Designing a minibinder for the arginine-rich face of LYR motif-containing protein 9

Arginine is an awkward thing to bind. Its tip is positively charged and well hydrated, while its stem is a chain of carbons that can pack like a hydrophobic side chain. The site considered here, on LYR motif-containing protein 9 from Boreoeutheria, is a helical surface where many arginines stand around a few leucines and aromatic residues. A binder has to accommodate both kinds of chemistry within a small area.

The target sequence: MAPLPGAELVRRPLQLYRYLLRCCRQLPTKGVQEHYRHAVRQSFRVHSDEDNPERIQQIIKRAIEDADWIMNKYKKQN

The starting design, a 91-residue minibinder: SLEEAAEKEYEKVKNIFEANKNISDEEVEESAKRLADFVLENAKSKSEKKQLALLFMDLMFDKVLEYEANGEFALADKLFEGAEIMVKMVQ

Structure prediction before any mutation:
Amino acid sequence: MAPLPGAELVRRPLQLYRYLLRCCRQLPTKGVQEHYRHAVRQSFRVHSDEDNPERIQQIIKRAIEDADWIMNKYKKQN
Amino acid sequence: SLEEAAEKEYEKVKNIFEANKNISDEEVEESAKRLADFVLENAKSKSEKKQLALLFMDLMFDKVLEYEANGEFALADKLFEGAEIMVKMVQ
């Protein structure tokens, strides 16, 4: 199951960026939010030159799975 | 500084969206062009172009999330589209 509503609608890189930033805002502290917000920005910069549609979809799928794992980790801590 | 000038340019776009809850697609494109032109006119390298575009994306997406939190989903979607157009224009 996706960590937030709308994961199934993510097809393009900037849609992923928007989705991941929404995920970051659900994290429990400003420090954790900023840490992962920086990671999202850096990941996007690293992948910004990718033009292969299949590779882009693989990056998106992996990023959503990682976000789900991170958010579930912090939800159990309250 | 260049970052401060970029933030001021972004503020102009932000104020346009704040002033017009029913912003047209044409106005969204013009706002995106304003930011893209700033990037292209001020960046001296591919690296600086990417850095300025990412700065605008960061500012715009903070506002997109703010609009979403306030229930202003149509405005959030319009600003998101502006970001996509801006990125495409600076390519």
């Amino acid at each position: 199951m996706a960590p937030l509503p709308g994961a199934e609608l993510v097809r393009r890189p900037l849609q992923l960026y928007r989705y991941l930033l929404r995920c970051c805002r659900q994290l429990p502290t400003k420090g954790v939010q900023e840490h992962y917000r920086h990671a999202v920005r850096q990941s996007f910069r690293v992948h910004s030159d990718e033009d292969n549609p299949e590779r882009i979809q693989q990056i998106i799928k992996r990023a959503i799975e990682d976000a789900d794992w991170i958010m579930n980790k912090y939800k159990k801590q309250n | 500084s260049l970052e401060e000038a970029a933030e001021k340019e972004y503020e102009k776009v932000k104020n346009i969206f704040e002033a017009n809850k029913n912003i047209s697609d044409e106005e969204v494109e013009e706002s995106a062009k304003r930011l893209a032109d700033f990037v292209l006119e001020n960046a001296k390298s591919k690296s600086e172009k990417k850095q300025l575009a990412l700065l605008f994306m960061d500012l715009m997406f903070d506002k997109v999330l703010e609009y979403e939190a306030n229930g202003e989903f149509a405005l959030a979607d319009k600003l998101f589209e502006g970001a996509e157009i801006m990125v495409k224009m600076v390519q």

All structures and outcomes here were computed, with binding effects predicted by evaluating modelled interfaces, and none was measured.

The starting design met the target with its third and fourth helices. A script chose the edits, and each mutant was compared with the parent, meaning the best design up to that point. Edited positions always belong to the binder.

Leu55Tyr performed about the same as the parent in silico. The leucine, on the third helix, had no consistent contact with the target, and the tyrosine made none either. A larger, more polar side chain probably mattered little because it had nothing on the target to engage. The starting design remained the parent.

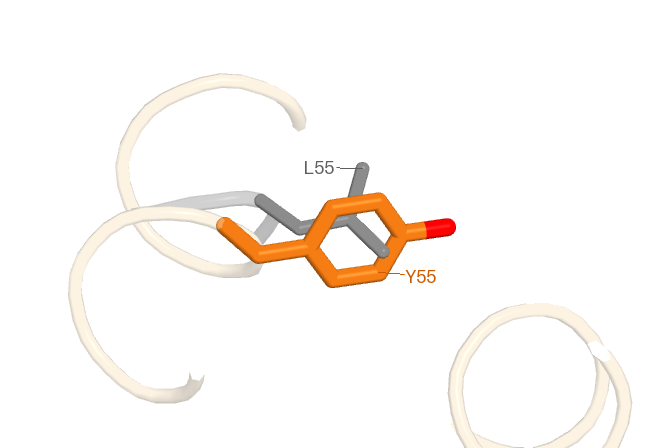
Leu55Tyr, with the old side chain in gray and the new one in orange; target residues are blue in these close-ups, but none lies near enough to appear here. Throughout, dashed lines are the polar contacts of just the one model drawn; the text follows the consensus of the predictions, so the two can differ.

Glu68Asp was less likely to bind, by the model. Farther along the third helix, Glu68 had formed a salt bridge with the target's Arg18, and the mutant could not be placed reliably on the target. Aspartate keeps the negative charge but is one carbon shorter, which suggests that reach mattered here as well as charge. The glutamate stayed.

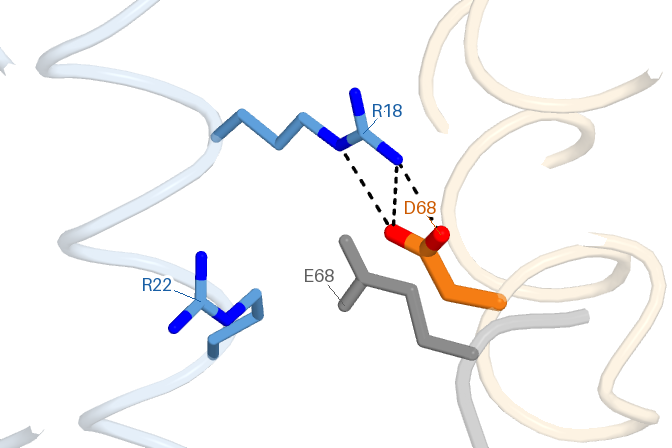
Glu68Asp beside the target's Arg18 and Arg22.

Phe61Tyr underperformed badly in silico. Phe61, in the middle of the third helix, had rested against the target's Leu14, Tyr17, Arg18 and Leu21. With tyrosine there, the model found no convincing arrangement of the complex. The only addition was a hydroxyl, but this largely hydrophobic spot may have offered it neither room nor a hydrogen-bonding partner. The edit was dropped.

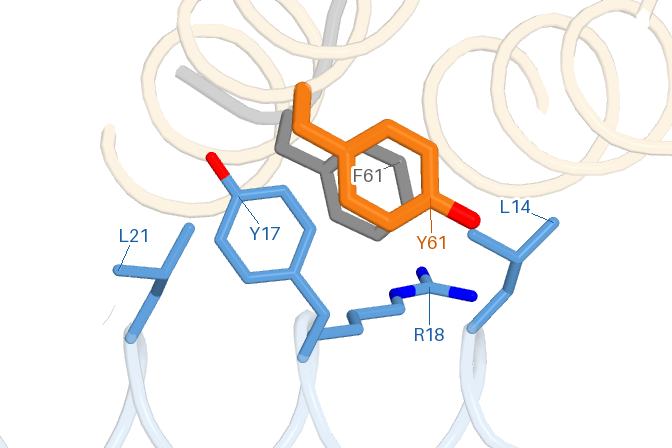
Phe61Tyr among the target's Leu14, Tyr17, Arg18 and Leu21.

With Glu84Lys, the design was far less likely to bind, by the model. On the fourth helix, Glu84 had paired with Arg12 in a target loop while also packing against the target's Leu14. The mutant's binding mode was uncertain. Reversing the charge presumably replaced attraction to Arg12 with repulsion, and Glu84 was retained.

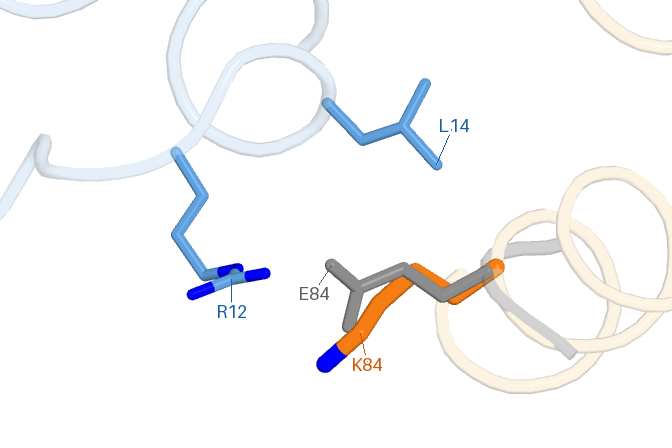
Glu84Lys near the target's Arg12 and Leu14.

Leu65Asp outperformed the parent by a wide margin in silico. The leucine, on the third helix, had lain against the target's Leu21, Arg22 and Arg25, with a backbone hydrogen bond to Arg25. The aspartate still packed against Leu21 and Arg25, and it formed salt bridges with Arg25 and Arg37. It seems that this position had charged arginine tips within reach, which a leucine could not satisfy.

The neighboring contacts shifted too. The binder's Asp58 traded its salt bridge with the target's Arg41 for one with Arg45, the binder's Asp62 picked up Arg41, and its Glu68 gained Arg25. Its Phe61 lost touch with the target's Leu21. The benefit may therefore have come from the rearranged charge network as well as from the aspartate's own contacts. This mutant became the parent.

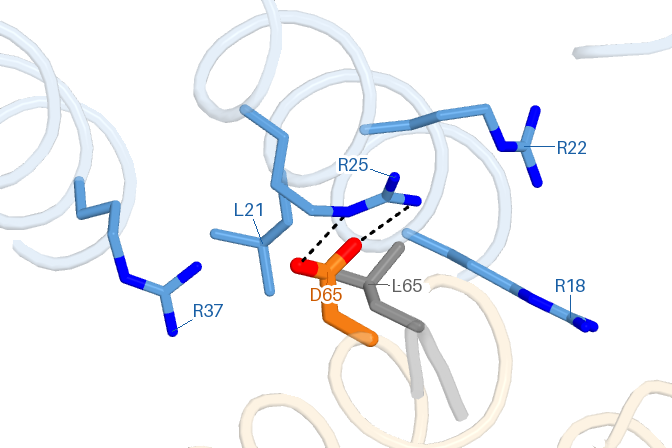
Leu65Asp with the target's Arg18, Leu21, Arg22, Arg25 and Arg37.

Glu68Leu was much less likely to bind than this new parent, by the model. Glu68 now formed salt bridges with the target's Arg18, Arg22 and Arg25, and the leucine mutant had no dependable placement. Leucine can lie along an arginine's stem but cannot pair with its charge, which was probably the main job at this position. The parent was unchanged.

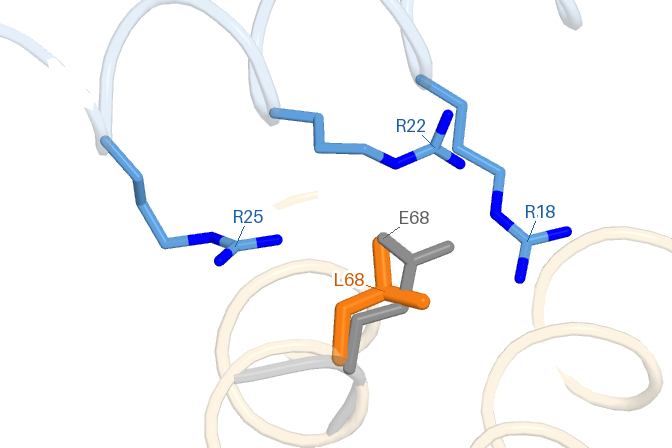
Glu68Leu, laid onto the parent's pose, by the target's Arg18, Arg22 and Arg25.

Lys50Tyr fell far behind the parent in silico. At the start of the third helix, Lys50 had made a hydrogen bond to the target's Ser48 and a salt bridge to its Asp49. The model could not settle on a complex for the mutant. This edge of the site carries a negative charge, and a rigid, neutral ring was likely a poor substitute for a flexible amine. The lysine was kept.

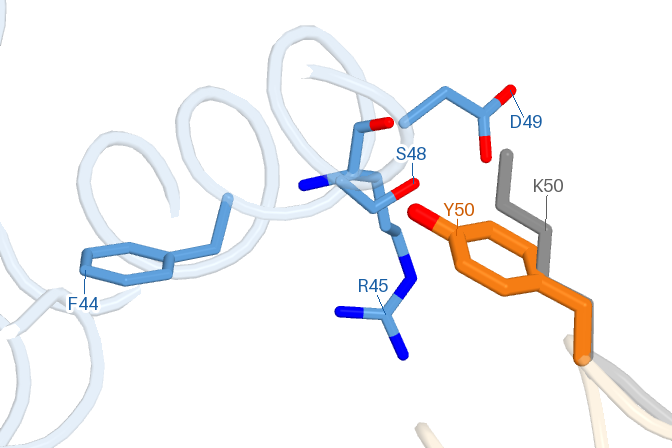
Lys50Tyr, superimposed on the parent's pose, near the target's Phe44, Arg45, Ser48 and Asp49.

Glu68Arg made the design far less likely to bind, by the model. It removed the carboxylate that had paired with the target's Arg18, Arg22 and Arg25, and no trustworthy complex emerged. Another arginine in that cluster would be expected to repel the very residues that the glutamate had attracted. The edit was discarded.

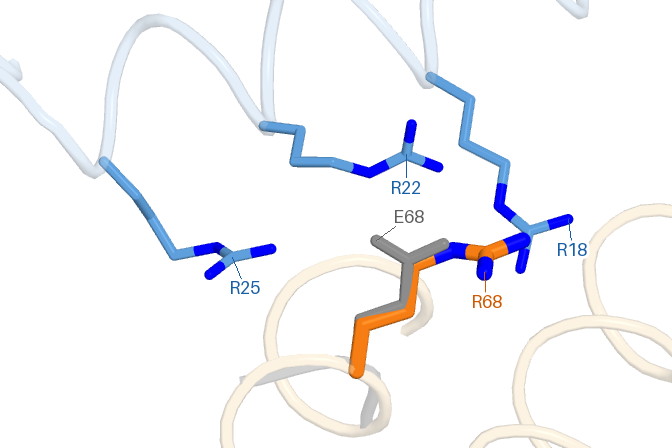
Glu68Arg, placed on the parent's pose, facing the target's Arg18, Arg22 and Arg25.

Glu68Lys also underperformed heavily in silico. The glutamate's salt bridges were again forfeited, and the binder's position on the target was unresolved. Lysine has a smaller charged group than arginine, but the shared result points to the sign of the charge as a problem for both. Glu68 stayed in place.

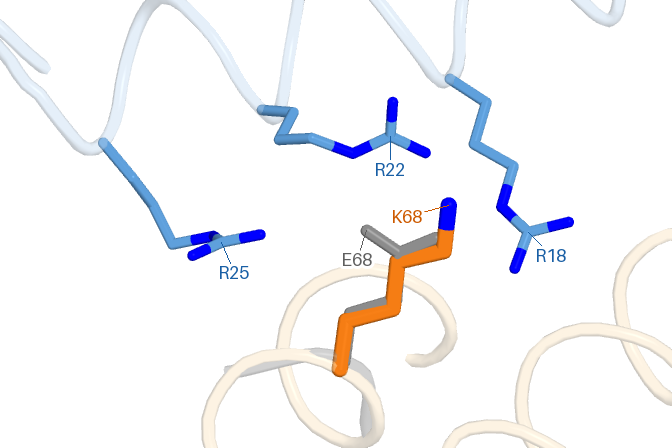
Glu68Lys, overlaid on the parent's pose, with the target's Arg18, Arg22 and Arg25.

For Val64Tyr, binding was much less likely, by the model. Both the valine and the tyrosine packed against the target's Arg18 from the third helix, so the differences lay elsewhere. The binder's Glu68 lost its salt bridges to the target's Arg18 and Arg22, and its Asp65 lost the one to Arg25. New packing between the binder's Leu54 and the target's Phe44 did not make up for this. The bulky ring plausibly disturbed the arginines that the nearby acids relied on, showing how an edit can keep its own contact and still harm its neighbors. The valine remained.

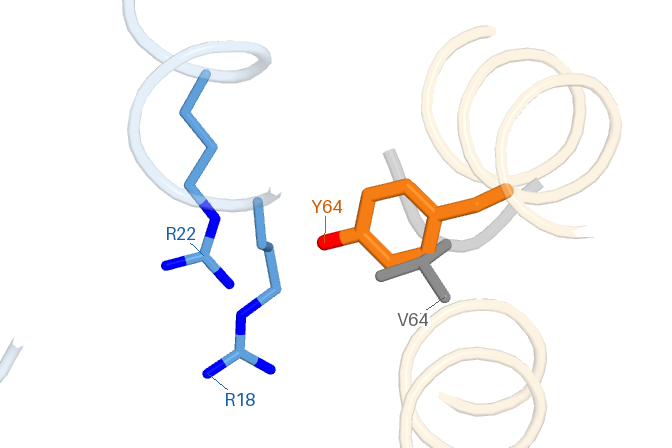
Val64Tyr next to the target's Arg18 and Arg22.

Met57Trp underperformed the parent severely in silico. Met57, on the third helix, had fitted against the target's Leu14 and Tyr17, whereas the tryptophan mutant gave no credible docked structure. Both residues are hydrophobic, but methionine is slim and can bend to suit a surface. The broad, rigid indole may simply not have fitted, and it was not carried forward.

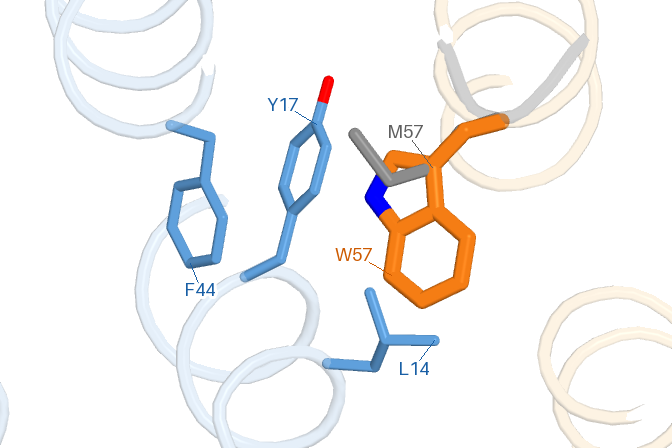
Met57Trp, laid onto the parent's pose, near the target's Leu14, Tyr17 and Phe44.

The Glu68Gln mutant was far less likely to bind, by the model. In place of the parent's salt bridges to the target's Arg18, Arg22 and Arg25, there was no reliable interface to inspect. The comparison is informative because glutamine has nearly the same size and shape as glutamate and can still form hydrogen bonds. The negative charge itself appeared to be needed, and the glutamate was retained.

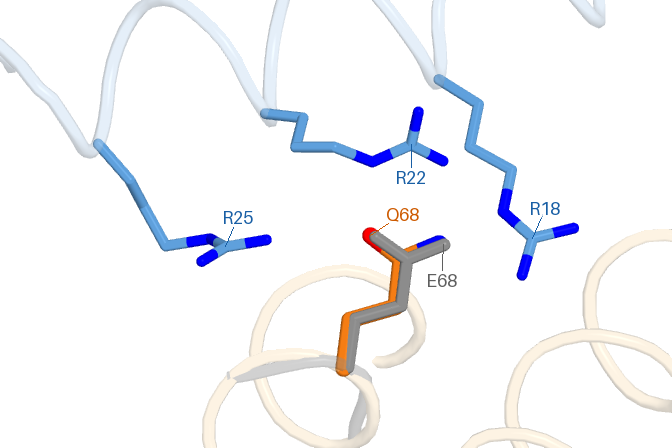
Glu68Gln, superimposed on the parent's pose, beside the target's Arg18, Arg22 and Arg25.

Asp58Leu trailed the parent by a large margin in silico. The aspartate, on the third helix, had hydrogen-bonded to the target's Tyr17, packed against Arg41 and formed a salt bridge with Arg45. Leucine packed against Tyr17 and Arg41 but could supply neither polar interaction. The binder's Lys50 also lost its hydrogen bond to the target's Ser48, and its Asp62 lost the salt bridge to Arg37. Hydrophobic contact was apparently poor compensation here, so Asp58 stayed.

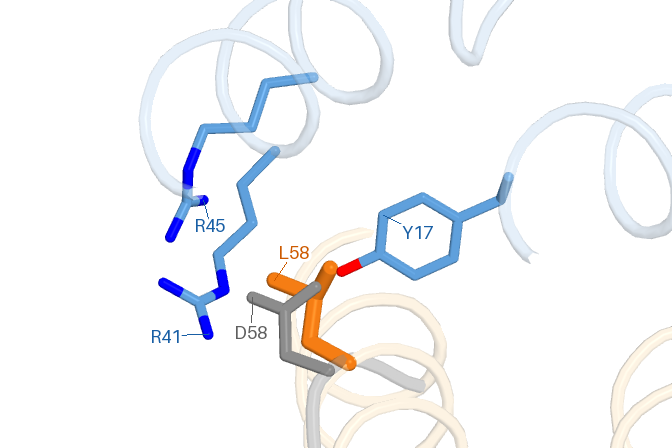
Asp58Leu with the target's Tyr17, Arg41 and Arg45.

Asp62Glu left the design less likely to bind, by the model. From the third helix, Asp62 had bridged the target's Arg37 and Arg41. The glutamate held no lasting contact with the target, and the binder's Asp65 lost its salt bridge to Arg37 as well. The extra carbon probably carried the charge out of position. Position 68 had preferred the longer acid, but this one preferred the shorter, and the aspartate was kept.

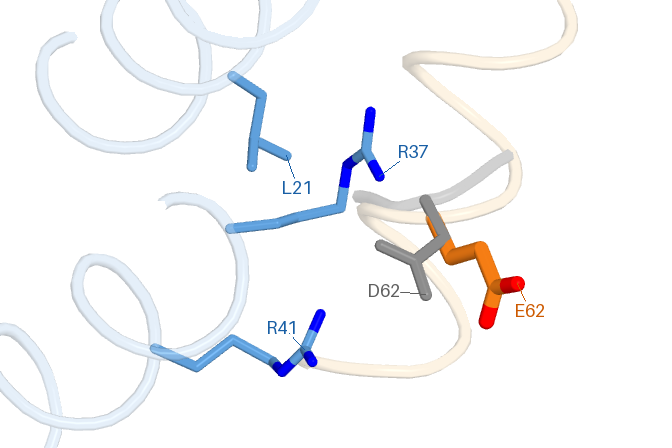
Asp62Glu near the target's Leu21, Arg37 and Arg41.

Phe61Leu outperformed the parent in silico. Leucine packed against the target's Leu14, Tyr17 and Arg18, just as phenylalanine had, while the binder's Met57 lost its contact with Tyr17. These contacts do not explain the gain. One reading, consistent with the earlier tyrosine result, is that this spot suited a compact nonpolar side chain better than a larger ring. The mutant became the parent, carrying Leu61 along with Asp65.

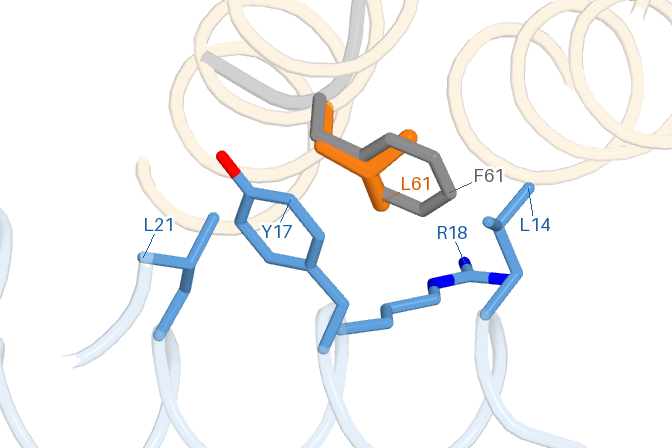
Phe61Leu among the target's Leu14, Tyr17, Arg18 and Leu21.

Glu68Thr was much less likely to bind, by the model. In the current parent, Glu68 formed salt bridges with the target's Arg18, Arg22 and Arg25 and also packed against Arg22. The threonine mutant could not be positioned with any certainty. Short and uncharged, threonine lacks both of the properties that the other substitutions here had implicated. The edit was set aside.

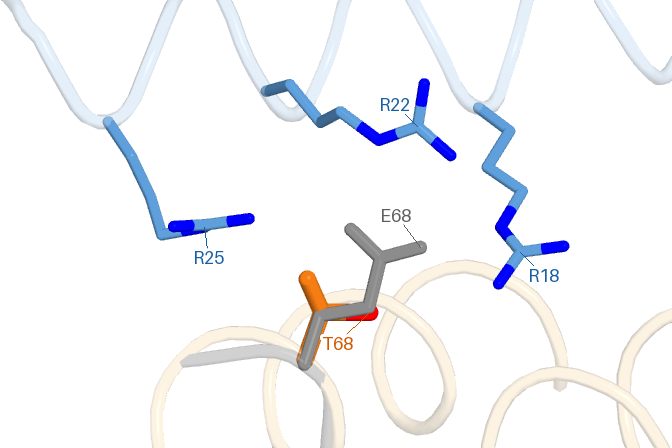
Glu68Thr, overlaid on the parent's pose, by the target's Arg18, Arg22 and Arg25.

Val87Lys was more likely to bind than the parent, by the model. Near the end of the fourth helix, the valine had only grazed the target's Leu14, whereas the lysine packed against it. No salt bridge appeared, so the gain may have come from lysine's long carbon chain reaching the leucine while its charged tip stayed in water. The edit was carried forward.

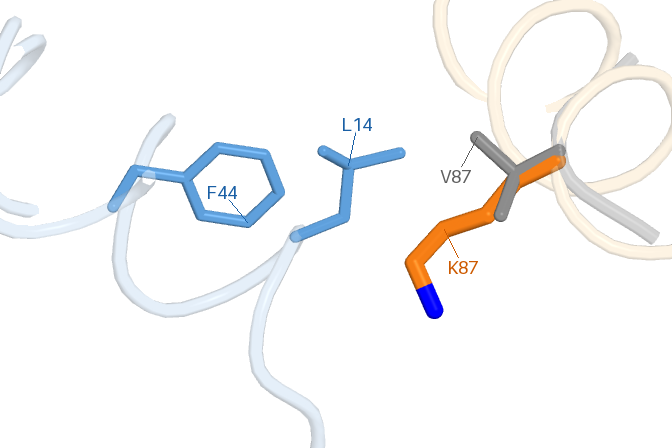
Val87Lys near the target's Leu14 and Phe44.

The best design overall was Phe61Leu + Leu65Asp + Val87Lys. It far outperformed the starting design in silico, and its interface was predicted with confidence. Leu65Asp had given the largest single step.

The final sequence: SLEEAAEKEYEKVKNIFEANKNISDEEVEESAKRLADFVLENAKSKSEKKQLALLFMDLMLDKVDEYEANGEFALADKLFEGAEIMKKMVQ

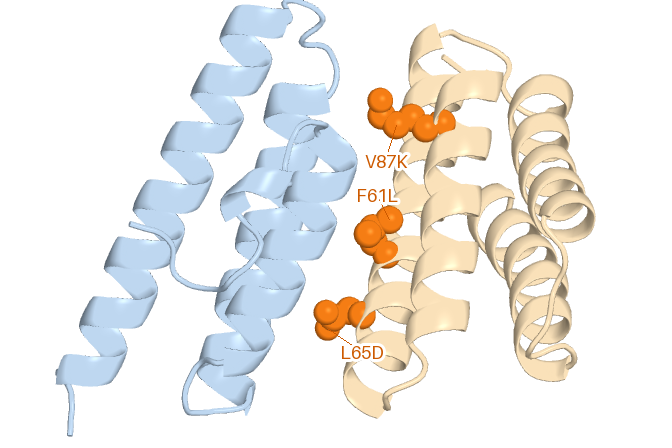
The whole final complex, with the target in pale blue, the binder in pale orange and the side chains that differ from the start as orange spheres.

Taken together, the predictions favored a row of acids along the binder's third helix, each matched to the target's arginines. Asp58 met Arg45 and Tyr17, Asp62 met Arg37 and Arg41, Asp65 met Arg25 and Arg37, and Glu68 met Arg18, Arg22 and Arg25. Length counted as well as charge, with aspartate preferred at 62 and glutamate at 68. At the edges, the model favored Glu84 opposite the target's Arg12 and Lys50 opposite its Ser48 and Asp49. The binder's Asp77 also paired with Arg18, though it was never varied.

Around the target's Leu14, Tyr17 and the stem of Arg18, the predictions favored slim or compact carbon-rich side chains: the binder's Met57, Leu61, Val64 and the chain of Lys87. The binder's Leu54 and Phe80 added packing but went untested. The changes to avoid, by the model, were removing or reversing a paired charge, altering the length of a well-placed acid, and putting a bulkier aromatic at 57, 61 or 64.